Scientist: What are we working with, and how does the starting design sit?

Colleague: The target is a DUF1330 domain-containing protein from Alphaproteobacteria, and the sequence may be just one domain of it.
Target sequence: MFHMLTCFDLKPGTEIGAFRSSYSDFVKYMQSINLVEGTGPIGERQSDTAMDTDGERDHSFFVIMSFKDRAQVDEAVALLYAHDGPSEVAHKAVYWKVENPVFICWQDLD
The binder is a nanobody, which meets its target mainly through three loops, CDR1 to CDR3.
Starting binder sequence: EVQLVESGGGLVQAGGSLRLSCVASGITISNDWIAWYRQPPGNERDWVATIFIDKSLSADSVKGRFTVSRDNAKNTLYLQMNSLEPEDTATYYCWDYDNDIWGQGTLVTVSS

In silico complex, binder last:
Amino acid sequence: MFHMLTCFDLKPGTEIGAFRSSYSDFVKYMQSINLVEGTGPIGERQSDTAMDTDGERDHSFFVIMSFKDRAQVDEAVALLYAHDGPSEVAHKAVYWKVENPVFICWQDLD
Amino acid sequence: EVQLVESGGGLVQAGGSLRLSCVASGITISNDWIAWYRQPPGNERDWVATIFIDKSLSADSVKGRFTVSRDNAKNTLYLQMNSLEPEDTATYYCWDYDNDIWGQGTLVTVSS
């Protein structure tokens, strides 16, 4: 599988519950058109643990989106870059709630 | 004031090249999701290319011929158009998705 970690903050005045709702709607839509396989839970950073060693990023929230393979993620990105149809509406509802996102992508080793 | 201003359009012969610019003022576009669109005479607006940070994608109809790029020091988006064809005749617009702002457009006419 192919995975994308999103590290993010919320824009001022945005509640995590509102983000969670928009994110769920976006993932469900993209699953319905076979462009996302699934998502992990939205997580909150725990910077006060001994194993949280990254001093460069200070994002509060994290989520992993997963895709069947590289081809599926490339197709999903192409759709979003074209700003077309219901995927754009659902993506905007998520994208306009976040601040300073960082994306880290990897594919499972086999 | 916040605006996007396209320039670099004009008359060019088929097979020629042209570089369009989209200059942003009143905002910084360095990390924004920005796209080029075009509207052929008498037709609807079509997506051409998008850039996000340092990643870009182009429509199949222009792939390999058009390249989008960004100069953050100049707060400017570019569209390099090569191997131009009469079908590329259109008004070209830039659009900042983050701020929902369109430019006024610049006309490109490709003659046979």
């Amino acid at each position: 599988m192919f995975h994308m970690l999103t590290c993010f903050d919320l824009k001022p005045g945005t509640e995590i519950g509102a983000f969670r709702s928009s994110y769920s709607d976006f993932v469900k839509y993209m699953q319905s058109i076979n462009l996302v396989e699934g998502t992990g839970p939205i997580g909150e950073r725990q910077s006060d643990t001994a194993m949280d060693t990254d001093g460069e990023r200070d994002h509060s929230f994290f989520v992993i989106m997963s895709f069947k393979d590289r081809a599926q993620v490339d197709e999903a990105v192409a759709l979003l870059y074209a700003h077309d149809g219901p995927s754009e509406v659902a993506h905007k509802a998520v994208y306009w709630k976040v601040e300073n996102p960082v994306f880290i992508c990897w594919q499972d080793l086999d | 004031e916040v605006q996007l201003v396209e320039s670099g359009g004009g008359l060019v012969q088929a097979g020629g090249s042209l570089r369009l610019s989209c200059v942003a003022s009143g905002i910084t576009i360095s990390n924004d999701w920005i796209a080029w669109y075009r509207q052929p005479p008498g037709n609807e607006r079509d997506w051409v290319a998008t850039i996000f940070i340092d990643k870009s994608l182009s429509a199949d109809s222009v792939k390999g011929r058009f390249t989008v790029s960004r100069d953050n020091a100049k707060n400017t988006l570019y569209l390099q158009m090569n191997s131009l064809e009469p079908e590329d005749t259109a008004t070209y617009y830039c659009w900042d998705y983050d701020n929902d702002i369109w430019g006024q457009g610049t006309l490109v006419t490709v003659s046979s």
Residues are numbered straight along each chain, not by an antibody scheme. The starting design has no dependable predicted placement on the target, so none of its contacts can be read. Every structure and every binding effect here is computed, not measured, and may turn out to be mistaken.

Scientist: Start with W33L in CDR1 and F52R in CDR2. What does that variant do?

Colleague: It is predicted to diminish binding, so the starting design remains the current lead. Neither version has a trustworthy pose, so contacts can't explain the result. Both replacements remove an aromatic ring, and F52R adds a positive charge, which may cost greasy surface.

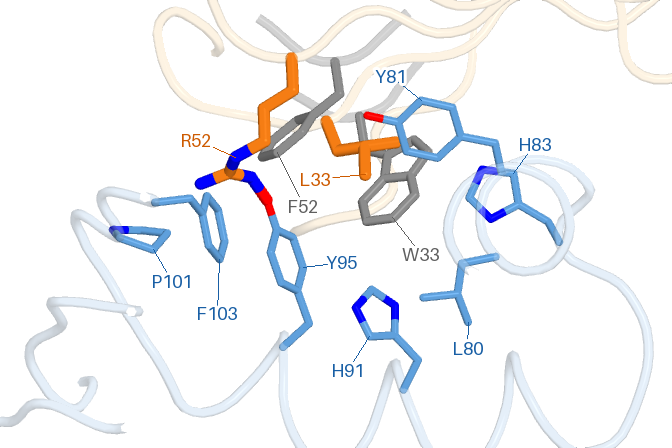
W33L and F52R, with the old side chains in gray, the new ones in orange and target residues including Y81, H91 and F103 in blue. Only one of the repeated predictions is pictured each time, with dashes for its possible hydrogen bonds; the text counts only contacts that most of the models share.

Scientist: Next, S56A and L57S in CDR2, with D100R in CDR3?

Colleague: Binding is again predicted to diminish, and the lead doesn't change. With no reliable pose on either side, the contacts are silent. L57S swaps a greasy side chain for a small polar one and D100R reverses a charge, but the three effects can't be separated.

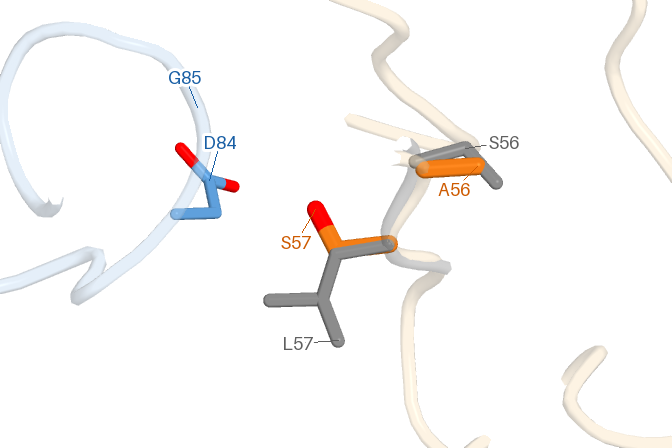
S56A and L57S near target residues D84 and G85, with the old binder laid onto the new pose.

Scientist: And T50S and L57V in CDR2, plus Y97S in CDR3?

Colleague: This variant is predicted to boost binding by a large margin, and all three replacements carry forward. A confident pose now appears. Binder S50 hydrogen-bonds to the backbone of target Y81 and rests against that residue, as does V57. S97 hydrogen-bonds to target E88 and Y95, and its backbone bonds to W96. Smaller side chains may let the loops come closer, though the replacements share the credit.

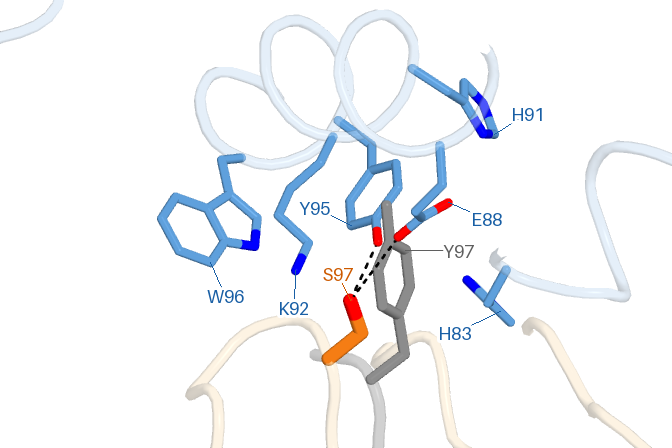
Y97S among target residues E88, H91, K92, Y95 and W96.

Scientist: On that lead, what about D98M, alone in CDR3?

Colleague: It is predicted to boost binding, a plain gain, and M98 is kept. Both the old aspartate and the new methionine lie against target Y95. A likely reason is that a greasy side chain suits an aromatic neighbor better than a charged one.

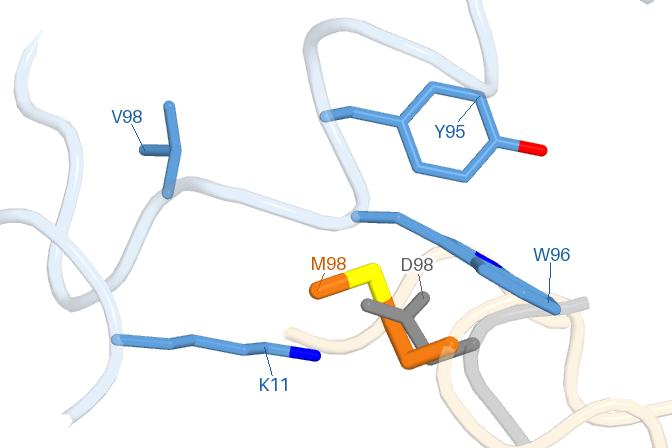
D98M beside target residues K11, Y95, W96 and V98.

Scientist: Now W33F in CDR1, together with M98D?

Colleague: A large loss: the pair is predicted to diminish binding, and the lead keeps W33 and M98. Yet F33 touches the same target residues as W33 did: Y81, H83, H91 and Y95. D98 even adds contacts with W96, and I53 reaches P101. So the contact list doesn't explain the drop. Bringing back the charge at 98 probably hurts, and the smaller ring at 33 may too.

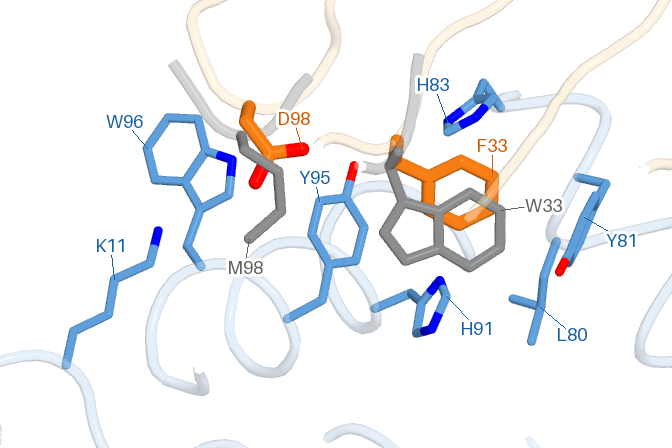
W33F and M98D near target residues Y81, H83, H91, Y95 and W96.

Scientist: What happens with S56T in CDR2?

Colleague: Binding is predicted to diminish strongly, and S56 stays. The serine only grazes target Y81, while the threonine variant has no dependable pose at all. Threonine is slightly bulkier, but so light a contact gives no firm reason for so big a fall.

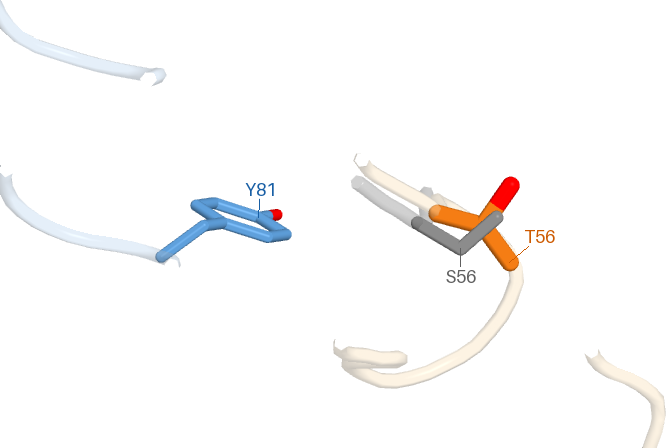
S56T beside target residue Y81.

Scientist: Then S50Y in CDR2 with D100E in CDR3?

Colleague: Much weaker binding is predicted, so neither is adopted. In the current lead, S50 bonds to the backbone of Y81 and D100 lies against target W96; in the variant, the confident pose is gone. Tyrosine is far larger than serine and may not fit beside Y81, but D100E could contribute.

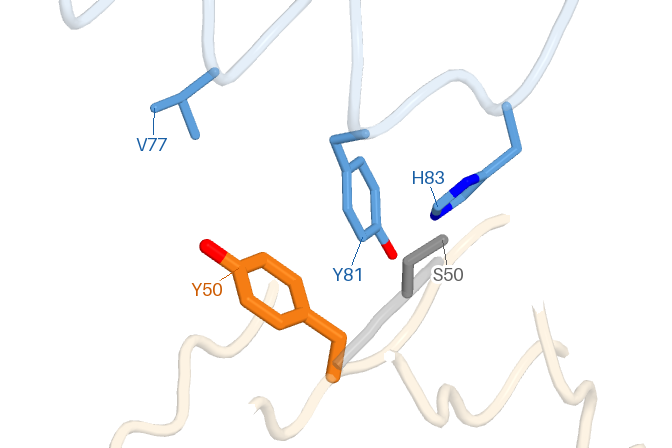
S50Y near target residues V77, Y81 and H83.

Scientist: How about I53K, by itself in CDR2?

Colleague: It is predicted to diminish binding greatly, and I53 stays. The isoleucine sits against target F103; the lysine only skims P101 and V102. Nearby, F52 moves from Y81 to P101, and S97 loses its hydrogen bond to Y95. M98 picks up contacts with K11 and V98, but they evidently don't compensate. A charged side chain is probably a poor partner for a greasy ring.

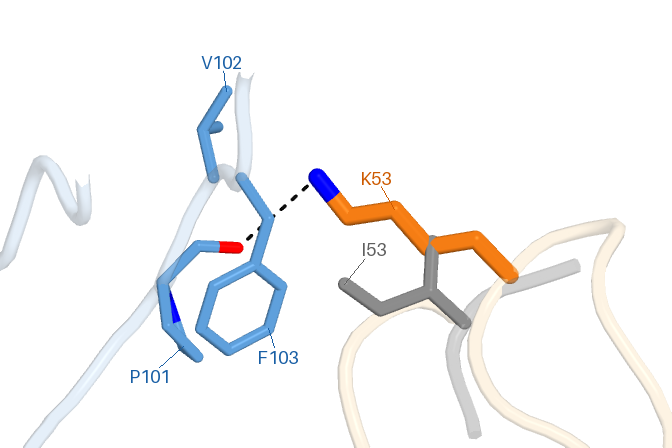
I53K near target residues P101, V102 and F103.

Scientist: Try S56T, V57L and S97Y together, the last two restoring starting residues.

Colleague: The trio is predicted to diminish binding by a wide margin, and the lead is unchanged. The confident pose disappears, and with it V57's contact with Y81 and S97's bonds to Y95 and W96. Added bulk at all three positions is a plausible cause, with no way to divide the blame here.

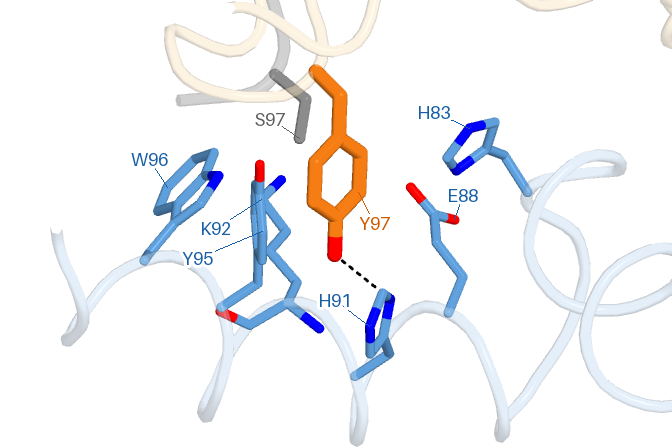
S97Y among target residues H83, E88, H91, K92, Y95 and W96.

Scientist: And I53N with V57W, both in CDR2?

Colleague: Again a large predicted loss of binding, so both original residues stay. I53 had been against F103 and V57 against Y81, and the variant has no reliable pose. Asparagine is polar where a greasy side chain had been, and tryptophan is much bigger than valine; either could be responsible.

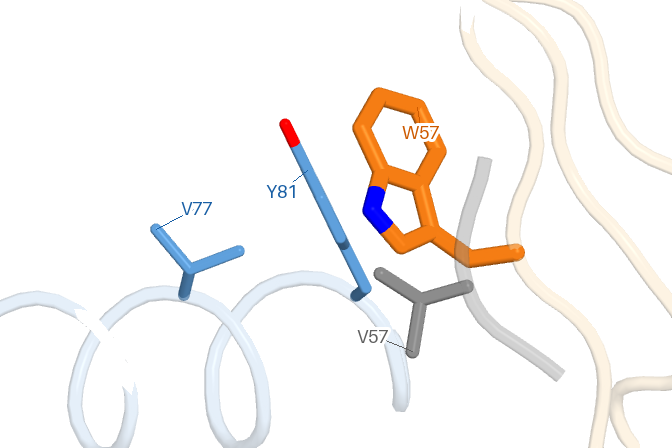
V57W near target residues V77 and Y81.

Scientist: What of S50N and V57S in CDR2, with M98I in CDR3?

Colleague: That variant is predicted to bind far more weakly, and none of it carries forward. The lead's contacts from S50 and V57 to Y81, and from M98 to Y95, no longer have a confident pose to support them. V57S gives up greasy surface, which may matter, but the three changes are tangled together.

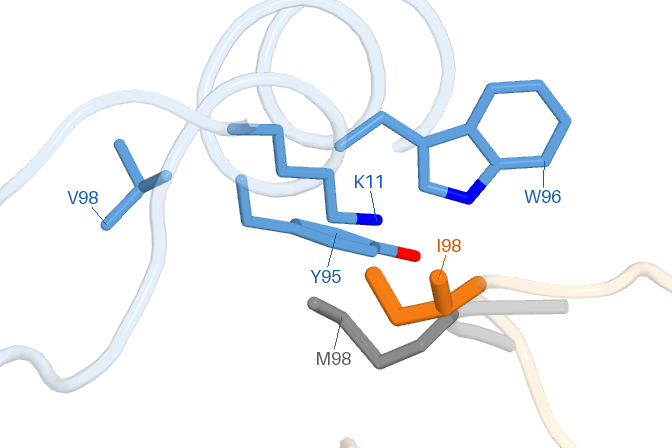
M98I near target residues K11, Y95, W96 and V98, with the variant laid onto the earlier design's pose.

Scientist: F52Y and K55S in CDR2, plus W95Y in CDR3?

Colleague: Binding is predicted to diminish sharply; the lead stands. In it, F52 packs between target Y81 and F103, W95 lies on H83, and K55 just brushes Y81. The variant loses its dependable pose. Both aromatic swaps keep a ring but add a polar hydroxyl, perhaps unwelcome in greasy surroundings, though K55S can't be ruled out.

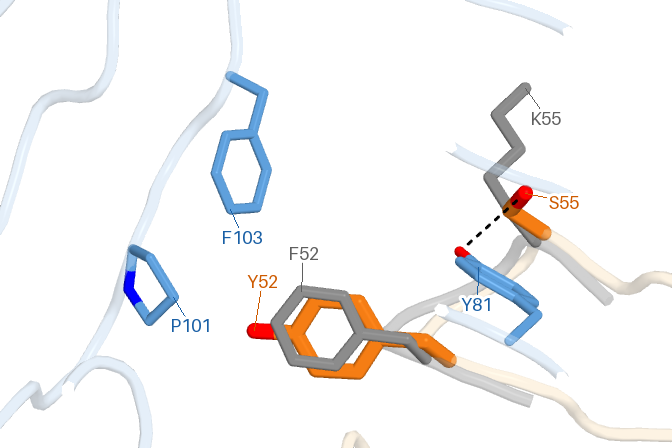
F52Y and K55S near target residues Y81, P101 and F103.

Scientist: Does S97I, alone in CDR3, fare any differently from the lead?

Colleague: Yes, it is predicted to diminish binding by a large amount, so S97 remains. Serine bonds to target Y95, and its backbone bonds to W96; with isoleucine, no confident pose survives. Isoleucine's side chain can't hydrogen-bond and is bulkier, which likely explains the loss.

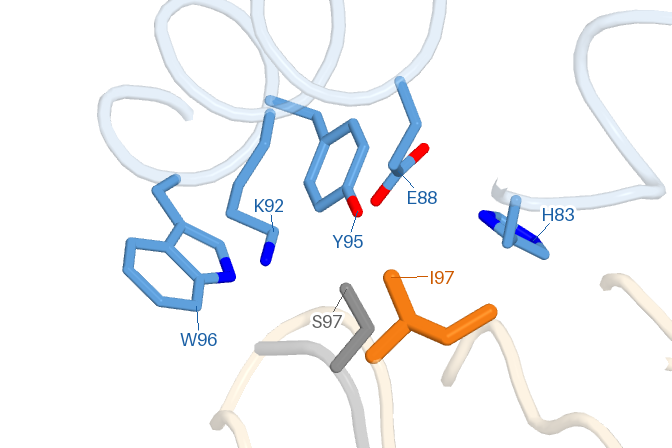
S97I among target residues H83, E88, K92, Y95 and W96.

Scientist: Next, S50N paired with I53V, both in CDR2?

Colleague: This pair is predicted to diminish binding heavily, and it is not carried forward. S50's bond to the Y81 backbone and I53's packing on F103 both vanish along with the reliable pose. I53V is a mild, still greasy change, so the larger asparagine is the likelier culprit, but that is only a guess.

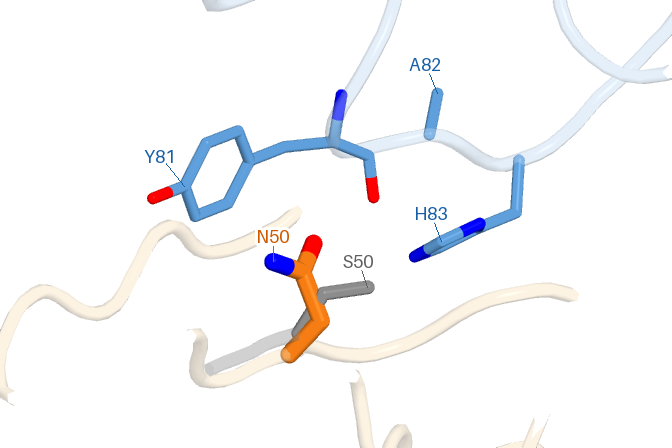
S50N near target residues Y81, A82 and H83, with the variant laid onto the earlier design's pose.

Scientist: And I34M in CDR1 with S56A in CDR2?

Colleague: Together they are predicted to boost binding, a plain gain, and both join the current lead. The contacts don't say why: residue 34 has no steady target contact before or after, and residue 56 still only grazes Y81. Neither replacement can claim the credit alone.

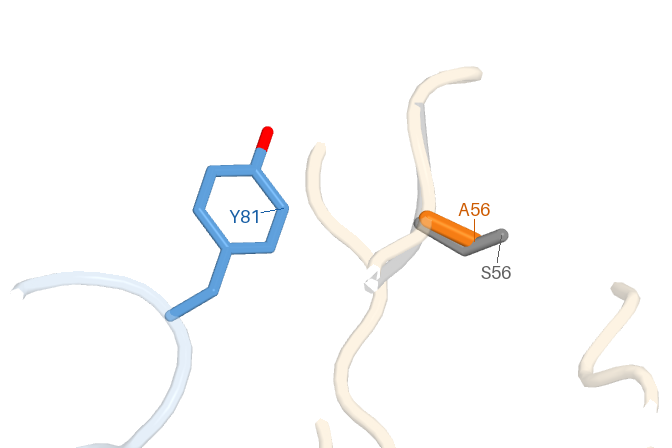
S56A beside target residue Y81.

Scientist: On this updated lead, what do S97Y and M98D do in CDR3?

Colleague: They are predicted to diminish binding by a wide margin, and the lead holds. Y97 actually gains neighbors, touching H83, H91 and K92 and bonding to E88 and H91. But the S97 bond to Y95 goes, M98's packing on W96 goes, and I53 leaves F103. The large tyrosine may push the loops out of their better arrangement, with the charge at 98 adding to the cost.

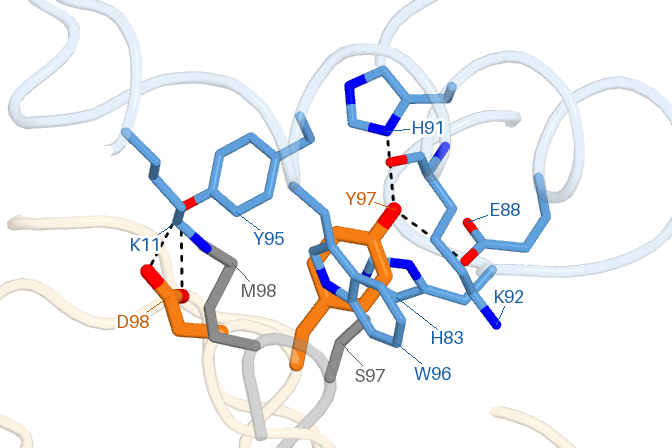
S97Y and M98D near target residues K11, E88, H91, K92, Y95 and W96.

Scientist: What about S97D alone?

Colleague: It too is predicted to diminish binding greatly, and S97 stays. Aspartate keeps the bond to Y95 and gains a salt bridge with target K92, but it sits close to the like-charged E88 and loses the backbone bond to W96. Repulsion from E88 probably outweighs the salt bridge.

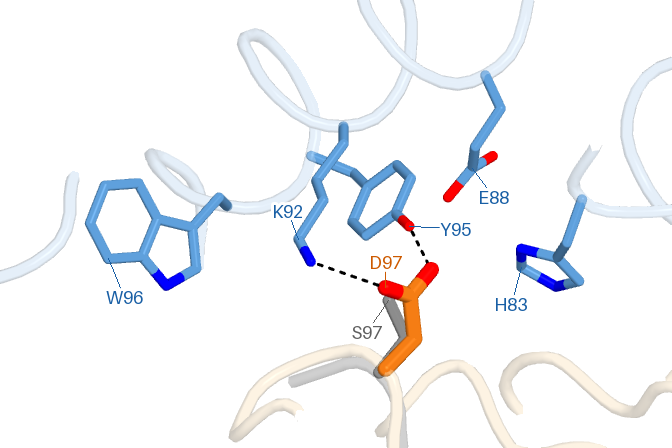
S97D among target residues H83, E88, K92, Y95 and W96.

Scientist: So which design comes out best overall?

Colleague: The current lead, which carries I34M, T50S, S56A, L57V, Y97S and D98M. It is predicted to bind far better than the start, with a confident pose.
Final binder sequence: EVQLVESGGGLVQAGGSLRLSCVASGITISNDWMAWYRQPPGNERDWVASIFIDKAVSADSVKGRFTVSRDNAKNTLYLQMNSLEPEDTATYYCWDSMNDIWGQGTLVTVSS

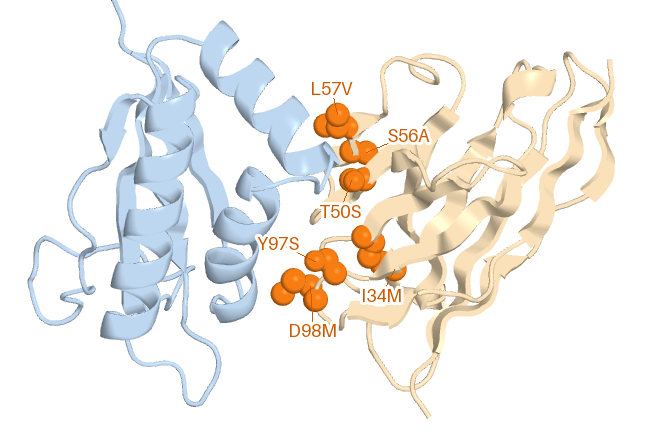
The whole final complex, with the target in pale blue, the binder in pale orange and the side chains that differ from the start as orange spheres.

Scientist: What does this target seem to want from a binder?

Colleague: The predictions favor a greasy, aromatic-rich surface with small residues at the tight spots. W33 covers Y81, H83, H91 and Y95; W95 covers H83; F52 and I53 meet F103. Framework W47, never varied, packs on Y81 and A82 and bonds to the Y81 backbone. Keep 53 greasy: lysine alone costs a lot.

At 50, serine is favored beside Y81, while tyrosine and asparagine appear only in losing combinations. Valine suits 57; leucine, serine and tryptophan fare poorly there, always alongside other changes.

The clearest lesson is at 97. Serine is small and can hydrogen-bond, while isoleucine and aspartate each lose heavily on their own, and tyrosine loses in company. Avoid a negative charge there, near E88. At 98, methionine beats aspartate against Y95 and W96. At 56, avoid threonine; alanine is acceptable, though its own share of the gain is unknown.